# Fitting a nanobody to a winged helix-turn-helix regulator

A protein surface rich in glutamate, lysine and glutamine poses a hard chemical problem. Water already satisfies its polar groups, so a binder must replace the hydrogen bonds it displaces while finding enough nonpolar surface to bury. The target here, a winged helix-turn-helix transcriptional regulator from Campylobacterales, carried many such residues.

Target sequence: MEKLVQTAKILSDINRVKILGLMQREKELCVCEICDTLKLSQPLVSRHLKQMREADLVETSQSGKWVIYKLKPNNTIDCFLKELQKSIQELPQIISCQKI

Starting nanobody: EVQLVESGGGLVQAGESLRLSCAASGSDLSISRWGWYRQPPGKQREGVAAIRYSGITEYAESVKGRFAISKANAKNTVYLQMNSLRPEDTAVYYCKVWSRGREYWGQGTQVTVSS

Backbone model:
């Protein structure tokens, strides 16, 4: 019961839902790509990502000097992600910070 | 883990074309981005082209209009079509993938362009 409420609270914010959608579409993102693409400040995005990580919705890894975020497998949100998939093309085209 | 095998390199004359391939194999392949890099003789490795899972491409300025990156998701394979080759394109070409938050490199394939 408590885990469902925590997940619902995370999913109740439009910016966190947009971040989930970008991760579903792109598979992996860094903080700067999220900031530039959604036109959000880095402190705000970092706070959202921390909340999402603490709720077991995203995980991190290191790629060179970059911290990379991706969706963590989570059965609780599978149906939500399927519904979100229908709208991911409405999200802005990614602005890449990790240049070639 | 992810293993990469590049192929398609060789010796060609200026103005000719080559197509490089890079096949990924291993368990739990979840590739978010593919890239081609090259190391010219006596120089540092430099980026050539990349393609994201979504299909968005990026090219080094020196190869725009001549090189095209593409992928075949069903085959876990990325390609680099290199047209109008020049002697300055001579390099060892490396495939790189980003998978599950890690970077994997191929062993490289030699491309030599003679005048």
């Amino acid at each position: 019961m408590e885990k469902l409420v925590q997940t619902a609270k995370i999913l109740s914010d439009i910016n966190r839902v947009k971040i989930l959608g970008l991760m579903q579409r792109e598979k992996e993102l860094c903080v700067c790509e999220i900031c530039d693409t959604l036109k959000l400040s880095q402190p705000l995005v970092s706070r959202h990502l921390k909340q999402m990580r603490e709720a077991d919705l995203v995980e991190t890894s290191q790629s060179g000097k970059w911290v990379i975020y991706k969706l963590k497998p989570n059965n609780t949100i599978d149906c939500f992600l399927k519904e979100l998939q229908k709208s991911i093309q409405e999200l802005p085209q990614i602005i890449s910070c990790q240049k070639i | 883990e992810v293993q990469l095998v590049e192929s398609g390199g060789g010796l060609v004359q200026a103005g000719e074309s080559l197509r490089l391939s890079c096949a990924a194999s291993g368990s739990d392949l979840s590739i978010s981005r593919w890239g081609w890099y090259r190391q010219p003789p006596g120089k540092q490795r430099e980026g050539v082209a990349a393609i994201r899972y979504s299909g968005i491409t990026e090219y080094a300025e020196s190869v725009k209009g001549r090189f095209a990156i593409s992928k075949a998701n069903a085959k876990n394979t990325v390609y680099l079509q290199m047209n109008s080759l020049r002697p300055e394109d001579t390099a060892v070409y490396y495939c790189k993938v980003w998978s599950r938050g890690r970077e994997y490199w191929g062993q490289g394939t030699q491309v030599t362009v003679s005048s």

All structures were predicted, and each effect reflects a computed assessment of the interface rather than a measurement. Numbering is sequential along each chain and follows no antibody scheme. Every mutation was in the nanobody, in or beside its binding loops CDR1, CDR2 and CDR3, and each design was built on the best design so far.

## Design 1: Arg33Ile + Arg52Val + Ser54Gly

This design came out behind the starting nanobody in the prediction. It exchanged arginines in CDR1 and CDR2 for branched hydrocarbon side chains and removed a CDR2 hydroxyl. Neither nanobody could be placed reliably on the target, so contacts could not explain the loss.

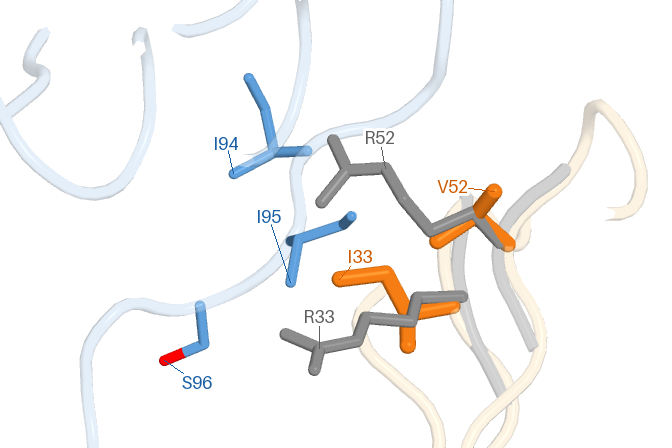
Arg52Val and Arg33Ile near target Ile94, Ile95 and Ser96, with the old binder laid onto the new pose, old side chains in gray, new ones in orange and target residues in blue. These views use one predicted model apiece and draw its polar contacts as dashes; some don't hold up in repeat predictions, and the text doesn't count them.

## Design 2: Ser30Gly + Ala50Thr + Ser54Ile

The prediction put this combination behind the start as well. CDR1 lost a small polar side chain and CDR2 gained branched ones, but the binding geometry remained uncertain.

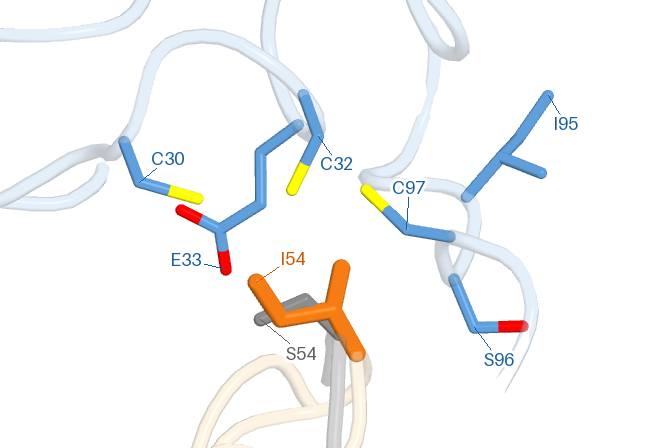
Ser54Ile near target Cys30, Cys32, Glu33 and Ile95 to Cys97, with the old binder laid onto the new pose.

## Design 3: Ile56Val + Gly101Asn + Glu103His

These mutations came out about level with the start. Shortening a CDR2 side chain, adding an amide to CDR3 and removing a negative charge there produced no dependable pose. The starting nanobody was kept.

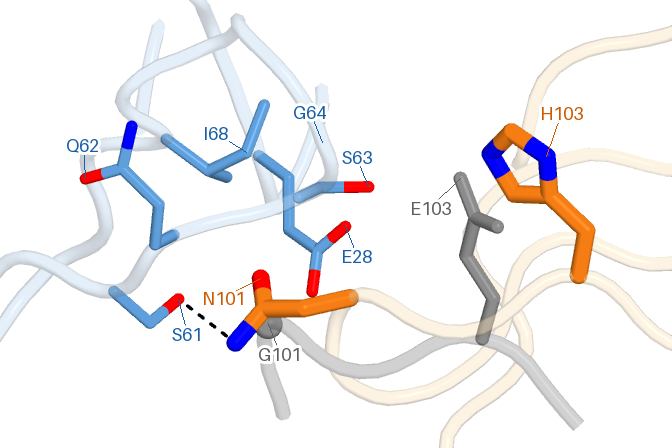
Gly101Asn and Glu103His near target Glu28, Ser61 to Gly64 and Ile68.

## Design 4: Ile56Ala + Trp98Gln + Arg100Phe

This design came out far ahead in the prediction, and a well-defined complex emerged. In CDR3, Phe100 lay against the target's strand residues Glu59, Thr60, Ser61, Ile68 and Lys70, while its backbone hydrogen-bonded to target Glu28 and Ser61. Binder Gln98 formed a hydrogen bond with the target's own Gln98, and Ala56 in CDR2 only grazed target Ile94.

An aromatic ring can cover the carbon-rich parts of polar side chains, which plausibly made Phe100 an anchor, although its effect was not isolated. All three mutations were carried forward.

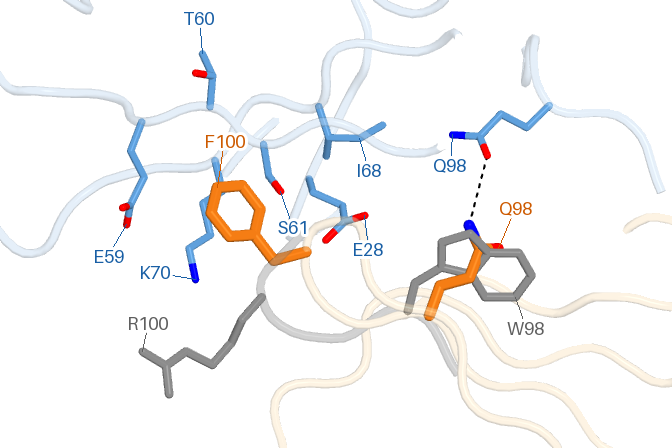
Arg100Phe and Trp98Gln with target Glu28, Glu59 to Ser61, Ile68, Lys70 and Gln98.

## Design 5: Tyr53Asn + Thr57Ala + Glu58Gln

These CDR2 mutations moved the prediction far ahead of design 4. Tyr53 had rested on target Lys27, whereas Asn53 fitted against both Glu26 and Lys27 and hydrogen-bonded to the backbone of target Arg25. Glu58 had contacted target Lys99 and Ile100, bonding to the latter's backbone; Gln58 bonded to the backbone of target Gln98 instead. Position 57 made no lasting contact in either form.

Nearby, binder Ser54 gained a backbone hydrogen bond to target Glu26, and Ala56 settled against target Gln93, while binder Arg52 lost a salt bridge to Glu26. A better fit of the whole loop may have outweighed that lost charge pair. This became the best design so far.

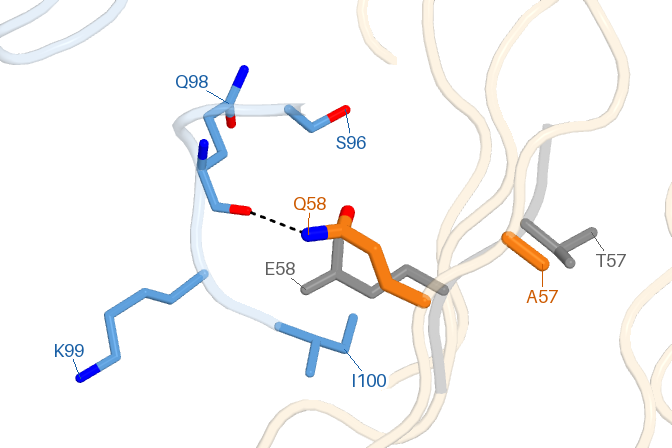
Glu58Gln and Thr57Ala with target Ser96, Gln98, Lys99 and Ile100.

## Design 6: Ser32His + Arg33Leu + Gln98His

The result fell far behind design 5, and its pose became uncertain. In CDR1, Ser32 had hydrogen-bonded to target Glu28, while Arg33 and the CDR3 residue Gln98 had both bonded to target Gln98. Leucine has no polar side-chain group and histidine presents its own from a bulky ring, so that network was probably disrupted.

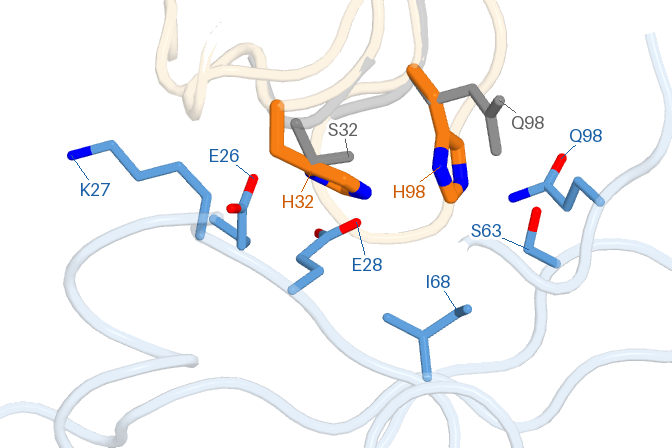
Ser32His and Gln98His laid onto the earlier pose, near target Glu26 to Glu28, Ser63, Ile68 and Gln98.

## Design 7: Ser32Lys + Arg52Gly + Asn53Arg

This design also came out far behind, with no reliable placement. Arg52 in CDR2 had linked several parts of the target, lying against Glu26 and Ile94, pairing with Glu33, and hydrogen-bonding to Ser96 and the Glu28 backbone. Glycine offered no side chain for those jobs. The new positive charges at 32 and 53, which themselves replaced hydrogen-bonding residues, did not rescue the design.

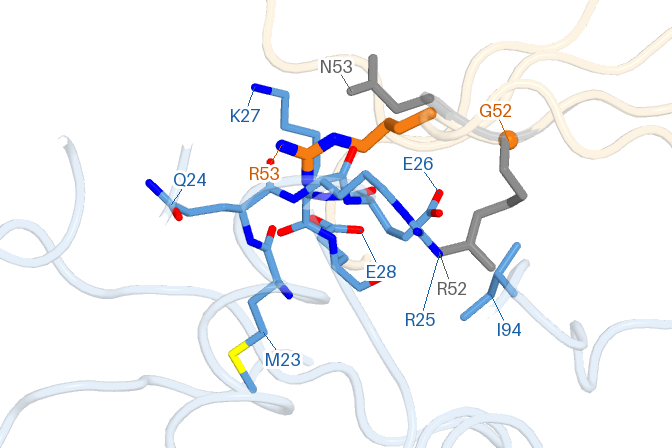
Asn53Arg and Arg52Gly laid onto the earlier pose, near target Met23 to Glu28 and Ile94.

## Design 8: Asn53Trp + Ala56Leu + Glu103Leu

The prediction placed this more hydrophobic design far behind design 5. Trp53 kept contact with target Lys27 but gave up Glu26 and the Arg25 backbone bond. Leu56 met target Gln93 as alanine had, and position 103 in CDR3 still had no steady partner.

Binder Ser54 lost its backbone bond to target Glu26, and Arg52 its bond to target Ser96. A restored salt bridge from Arg52 to Glu26 and new CDR3 hydrogen bonds to target Glu28 and Ser63 did not compensate, suggesting that the fit around position 53 mattered more.

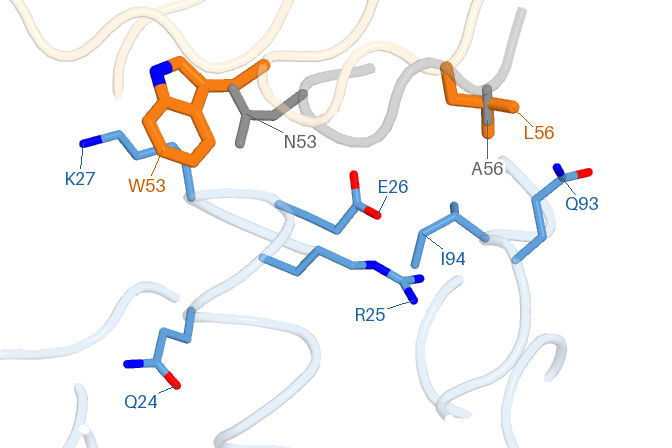
Asn53Trp and Ala56Leu with target Gln24 to Lys27, Gln93 and Ile94.

## Design 9: Arg52Asp + Asn53Leu + Tyr59Trp

These CDR2 mutations left the design far behind and without a trustworthy pose. Aspartate put a negative charge where arginine had faced target Glu26 and Glu33, probably causing repulsion, and leucine could not reproduce the hydrogen bond of Asn53. Tyr59 had only brushed target Ile100, so its role was unclear.

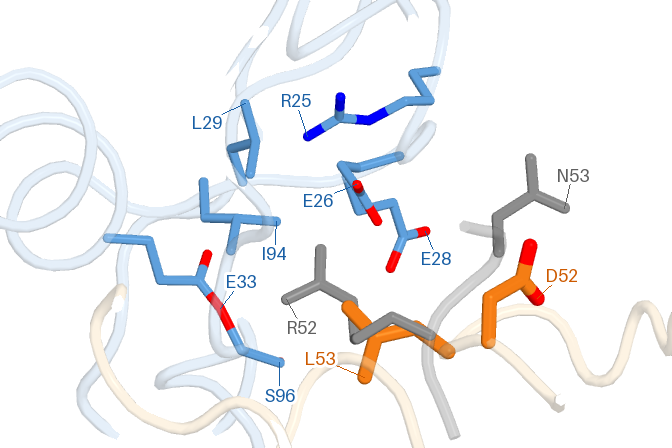
Arg52Asp and Asn53Leu near target Arg25, Glu26, Glu28, Glu33 and Ile94.

## Design 10: Ser30Thr + Ser32Pro + Ser99Asn

This combination came out ahead of design 5 in the prediction. In CDR1, Thr30 rested on target Lys27, which serine had hardly reached. Pro32 gave up serine's hydrogen bond to target Glu28 but lay against both Lys27 and Glu28. Position 99 in CDR3 stayed in marginal contact with Glu28.

Elsewhere, Phe100 gained contact with target Tyr69, and Arg52 lost its bond to target Ser96. Closer packing and a loop stiffened by proline may have helped, but the contributions were not separated. All three mutations entered the best design so far.

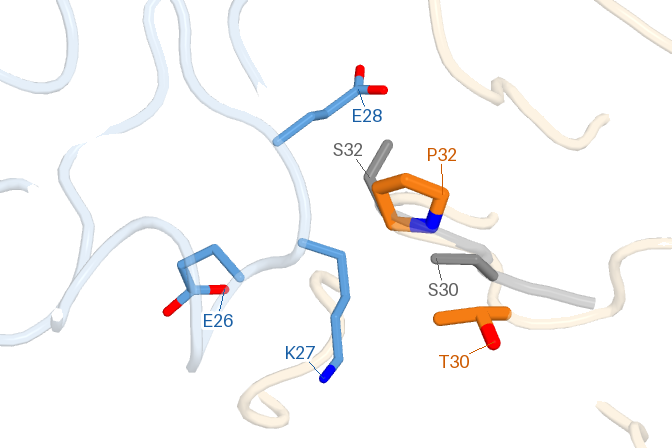
Ser32Pro and Ser30Thr with target Glu26, Lys27 and Glu28.

## Design 11: Asn53Trp + Ala56Phe + Phe100Glu

Against design 10, this one came out far behind. Glu100 kept the backbone bond to target Glu28 and formed a salt bridge with target Lys70, but lost the Ser61 bond and the ring's broad contact with the strands. Trp53 again lacked the bond to target Arg25, and the backbone bond of binder Ser54 disappeared too. Phe56 reached target Ile94 as well as Gln93. The new contacts were apparently a poor trade for the old.

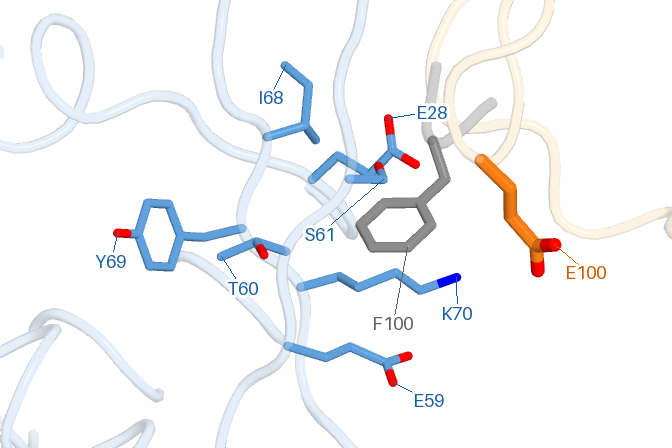
Phe100Glu with target Glu28, Glu59 to Ser61 and Ile68 to Lys70.

## Design 12: Pro32Tyr + Asn53Val + Tyr59His

Here too the prediction fell far behind. Tyr32 met the same target residues as proline, and His59 still only skimmed target Ile100. Val53 retained target Lys27 but lost Glu26 and the Arg25 bond. Valine is close to asparagine in size, hinting that compactness alone was insufficient. However, binder Thr30 also lost target Lys27 and Arg33 lost target Gln98, so CDR1 may have shared the cost.

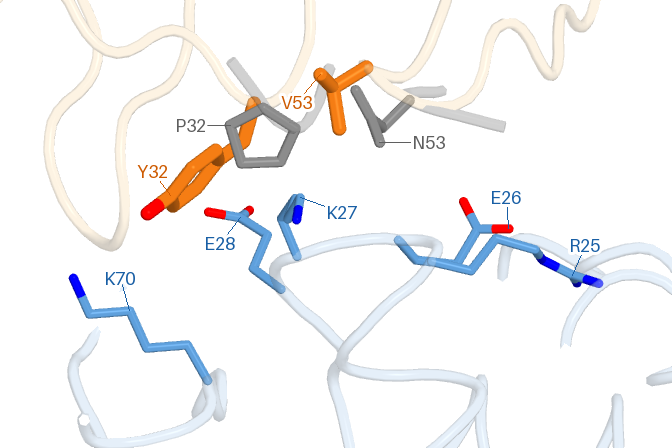
Pro32Tyr and Asn53Val with target Arg25 to Glu28 and Lys70.

## Design 13: Ala50Ile + Arg52Tyr + Gly101Pro

This design finished far behind design 10. Tyr52 lay against target Leu29, Glu33 and Ile94, but replaced the Glu33 salt bridge with a hydrogen bond and lost the bond to the Glu28 backbone. Ile50 in CDR2 stayed peripheral, while Pro101 in CDR3 gained a backbone bond to target Ser61.

Binder Arg33 left target Gln98 to pair with Glu33, and Thr30 lost target Lys27. Although binder Asn53 and Gln58 gained contacts, the rearranged network seemed less favorable.

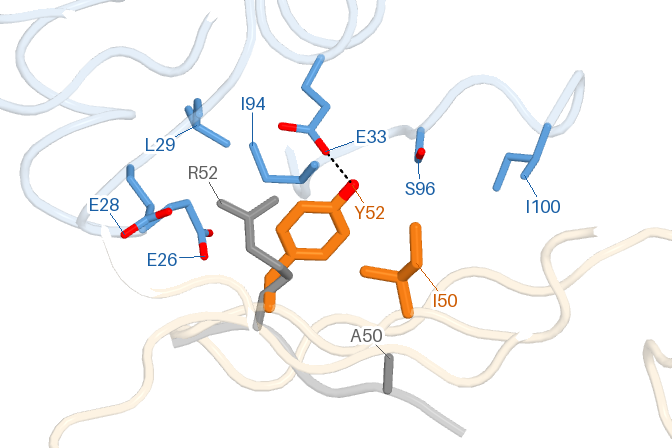
Arg52Tyr and Ala50Ile with target Glu28, Leu29, Glu33, Ile94, Ser96 and Ile100.

## Design 14: Thr30Glu + Pro32Ser + Asn53Tyr

These mutations came out behind in the prediction. Glu30 added a salt bridge to target Lys27, and Ser32 recovered its bond to target Glu28. Binder Arg52 paired with target Glu26 and bonded to Ser96 again. Tyr53, however, met only Lys27, Ser54 lost its backbone bond, and binder Arg33 and Arg52 lost some packing. Extra charge pairs again appeared unable to replace a close fit.

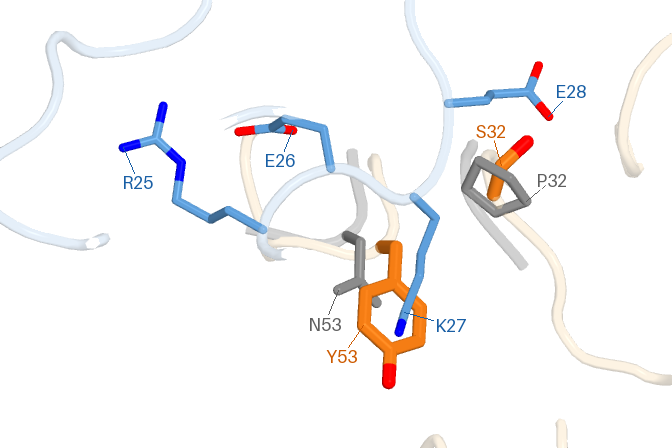
Asn53Tyr and Pro32Ser with target Arg25 to Glu28.

## Design 15: Ala56Ser + Gln58Arg + Phe100Ile

The prediction put this design far behind and gave it no dependable pose. Isoleucine is hydrophobic, but its branched shape may not have covered the target's strands as a flat ring did. The CDR2 mutations could also have disturbed contacts with target Gln93 and Gln98.

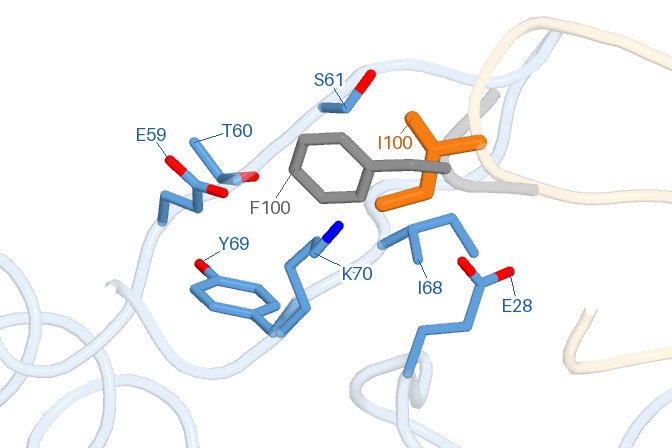
Phe100Ile near target Glu28, Glu59 to Ser61 and Ile68 to Lys70.

## Design 16: Arg52Ile + Gln58Tyr + Phe100His

This combination came out far behind design 10, with an uncertain placement. It removed the charge that had paired with target Glu33, replaced the amide that had bonded to the backbone of target Gln98, and put a smaller, more polar ring at position 100. Any of these could have contributed.

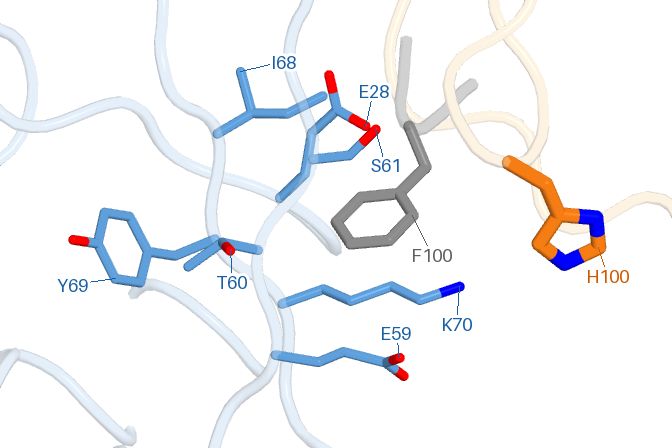
Phe100His laid onto the earlier pose, near target Glu28, Glu59 to Ser61 and Ile68 to Lys70.

## The resulting nanobody

Design 10 was the best overall and came out far ahead of the start, with a confidently predicted interface. It carried Ser30Thr + Ser32Pro + Tyr53Asn + Ile56Ala + Thr57Ala + Glu58Gln + Trp98Gln + Ser99Asn + Arg100Phe.

Final sequence: EVQLVESGGGLVQAGESLRLSCAASGSDLTIPRWGWYRQPPGKQREGVAAIRNSGAAQYAESVKGRFAISKANAKNTVYLQMNSLRPEDTAVYYCKVQNFGREYWGQGTQVTVSS

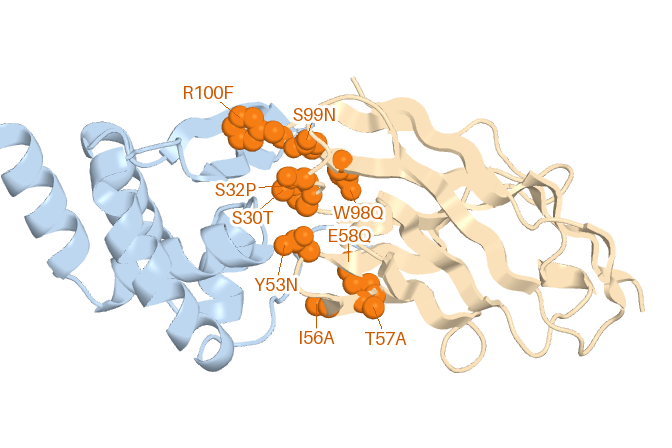
The whole final complex, with the target in pale blue, the binder in pale orange and side chains that differ from the start as orange spheres.

## What this target wants from a binder

The predictions favored an interface centered on binder positions 100, 52 and 53. Phenylalanine at 100 supplied a flat, nonpolar ring for the target's strands. Arginine at 52 offered the charge and reach to engage target Glu33 and the Glu28 backbone. Asparagine at 53 provided a compact amide for the backbone of target Arg25, beside the bonds from binder Ser54 to target Glu26.

Around this core, they favored compact Thr30 and Pro32 against target Lys27, a small Ala56 against target Gln93, and hydrogen bonds from binder Arg33, Gln58 and Gln98 to target Gln98. Because mutations came in groups, each single-residue preference remains an inference.

The predictions disfavored designs that replaced Arg33, Arg52 or Phe100, or that put bulky or hydrophobic residues at 53. Added salt bridges did not rescue such designs. Even on this highly charged surface, predicted binding was best served by close packing and well-placed hydrogen bonds, many involving backbone atoms.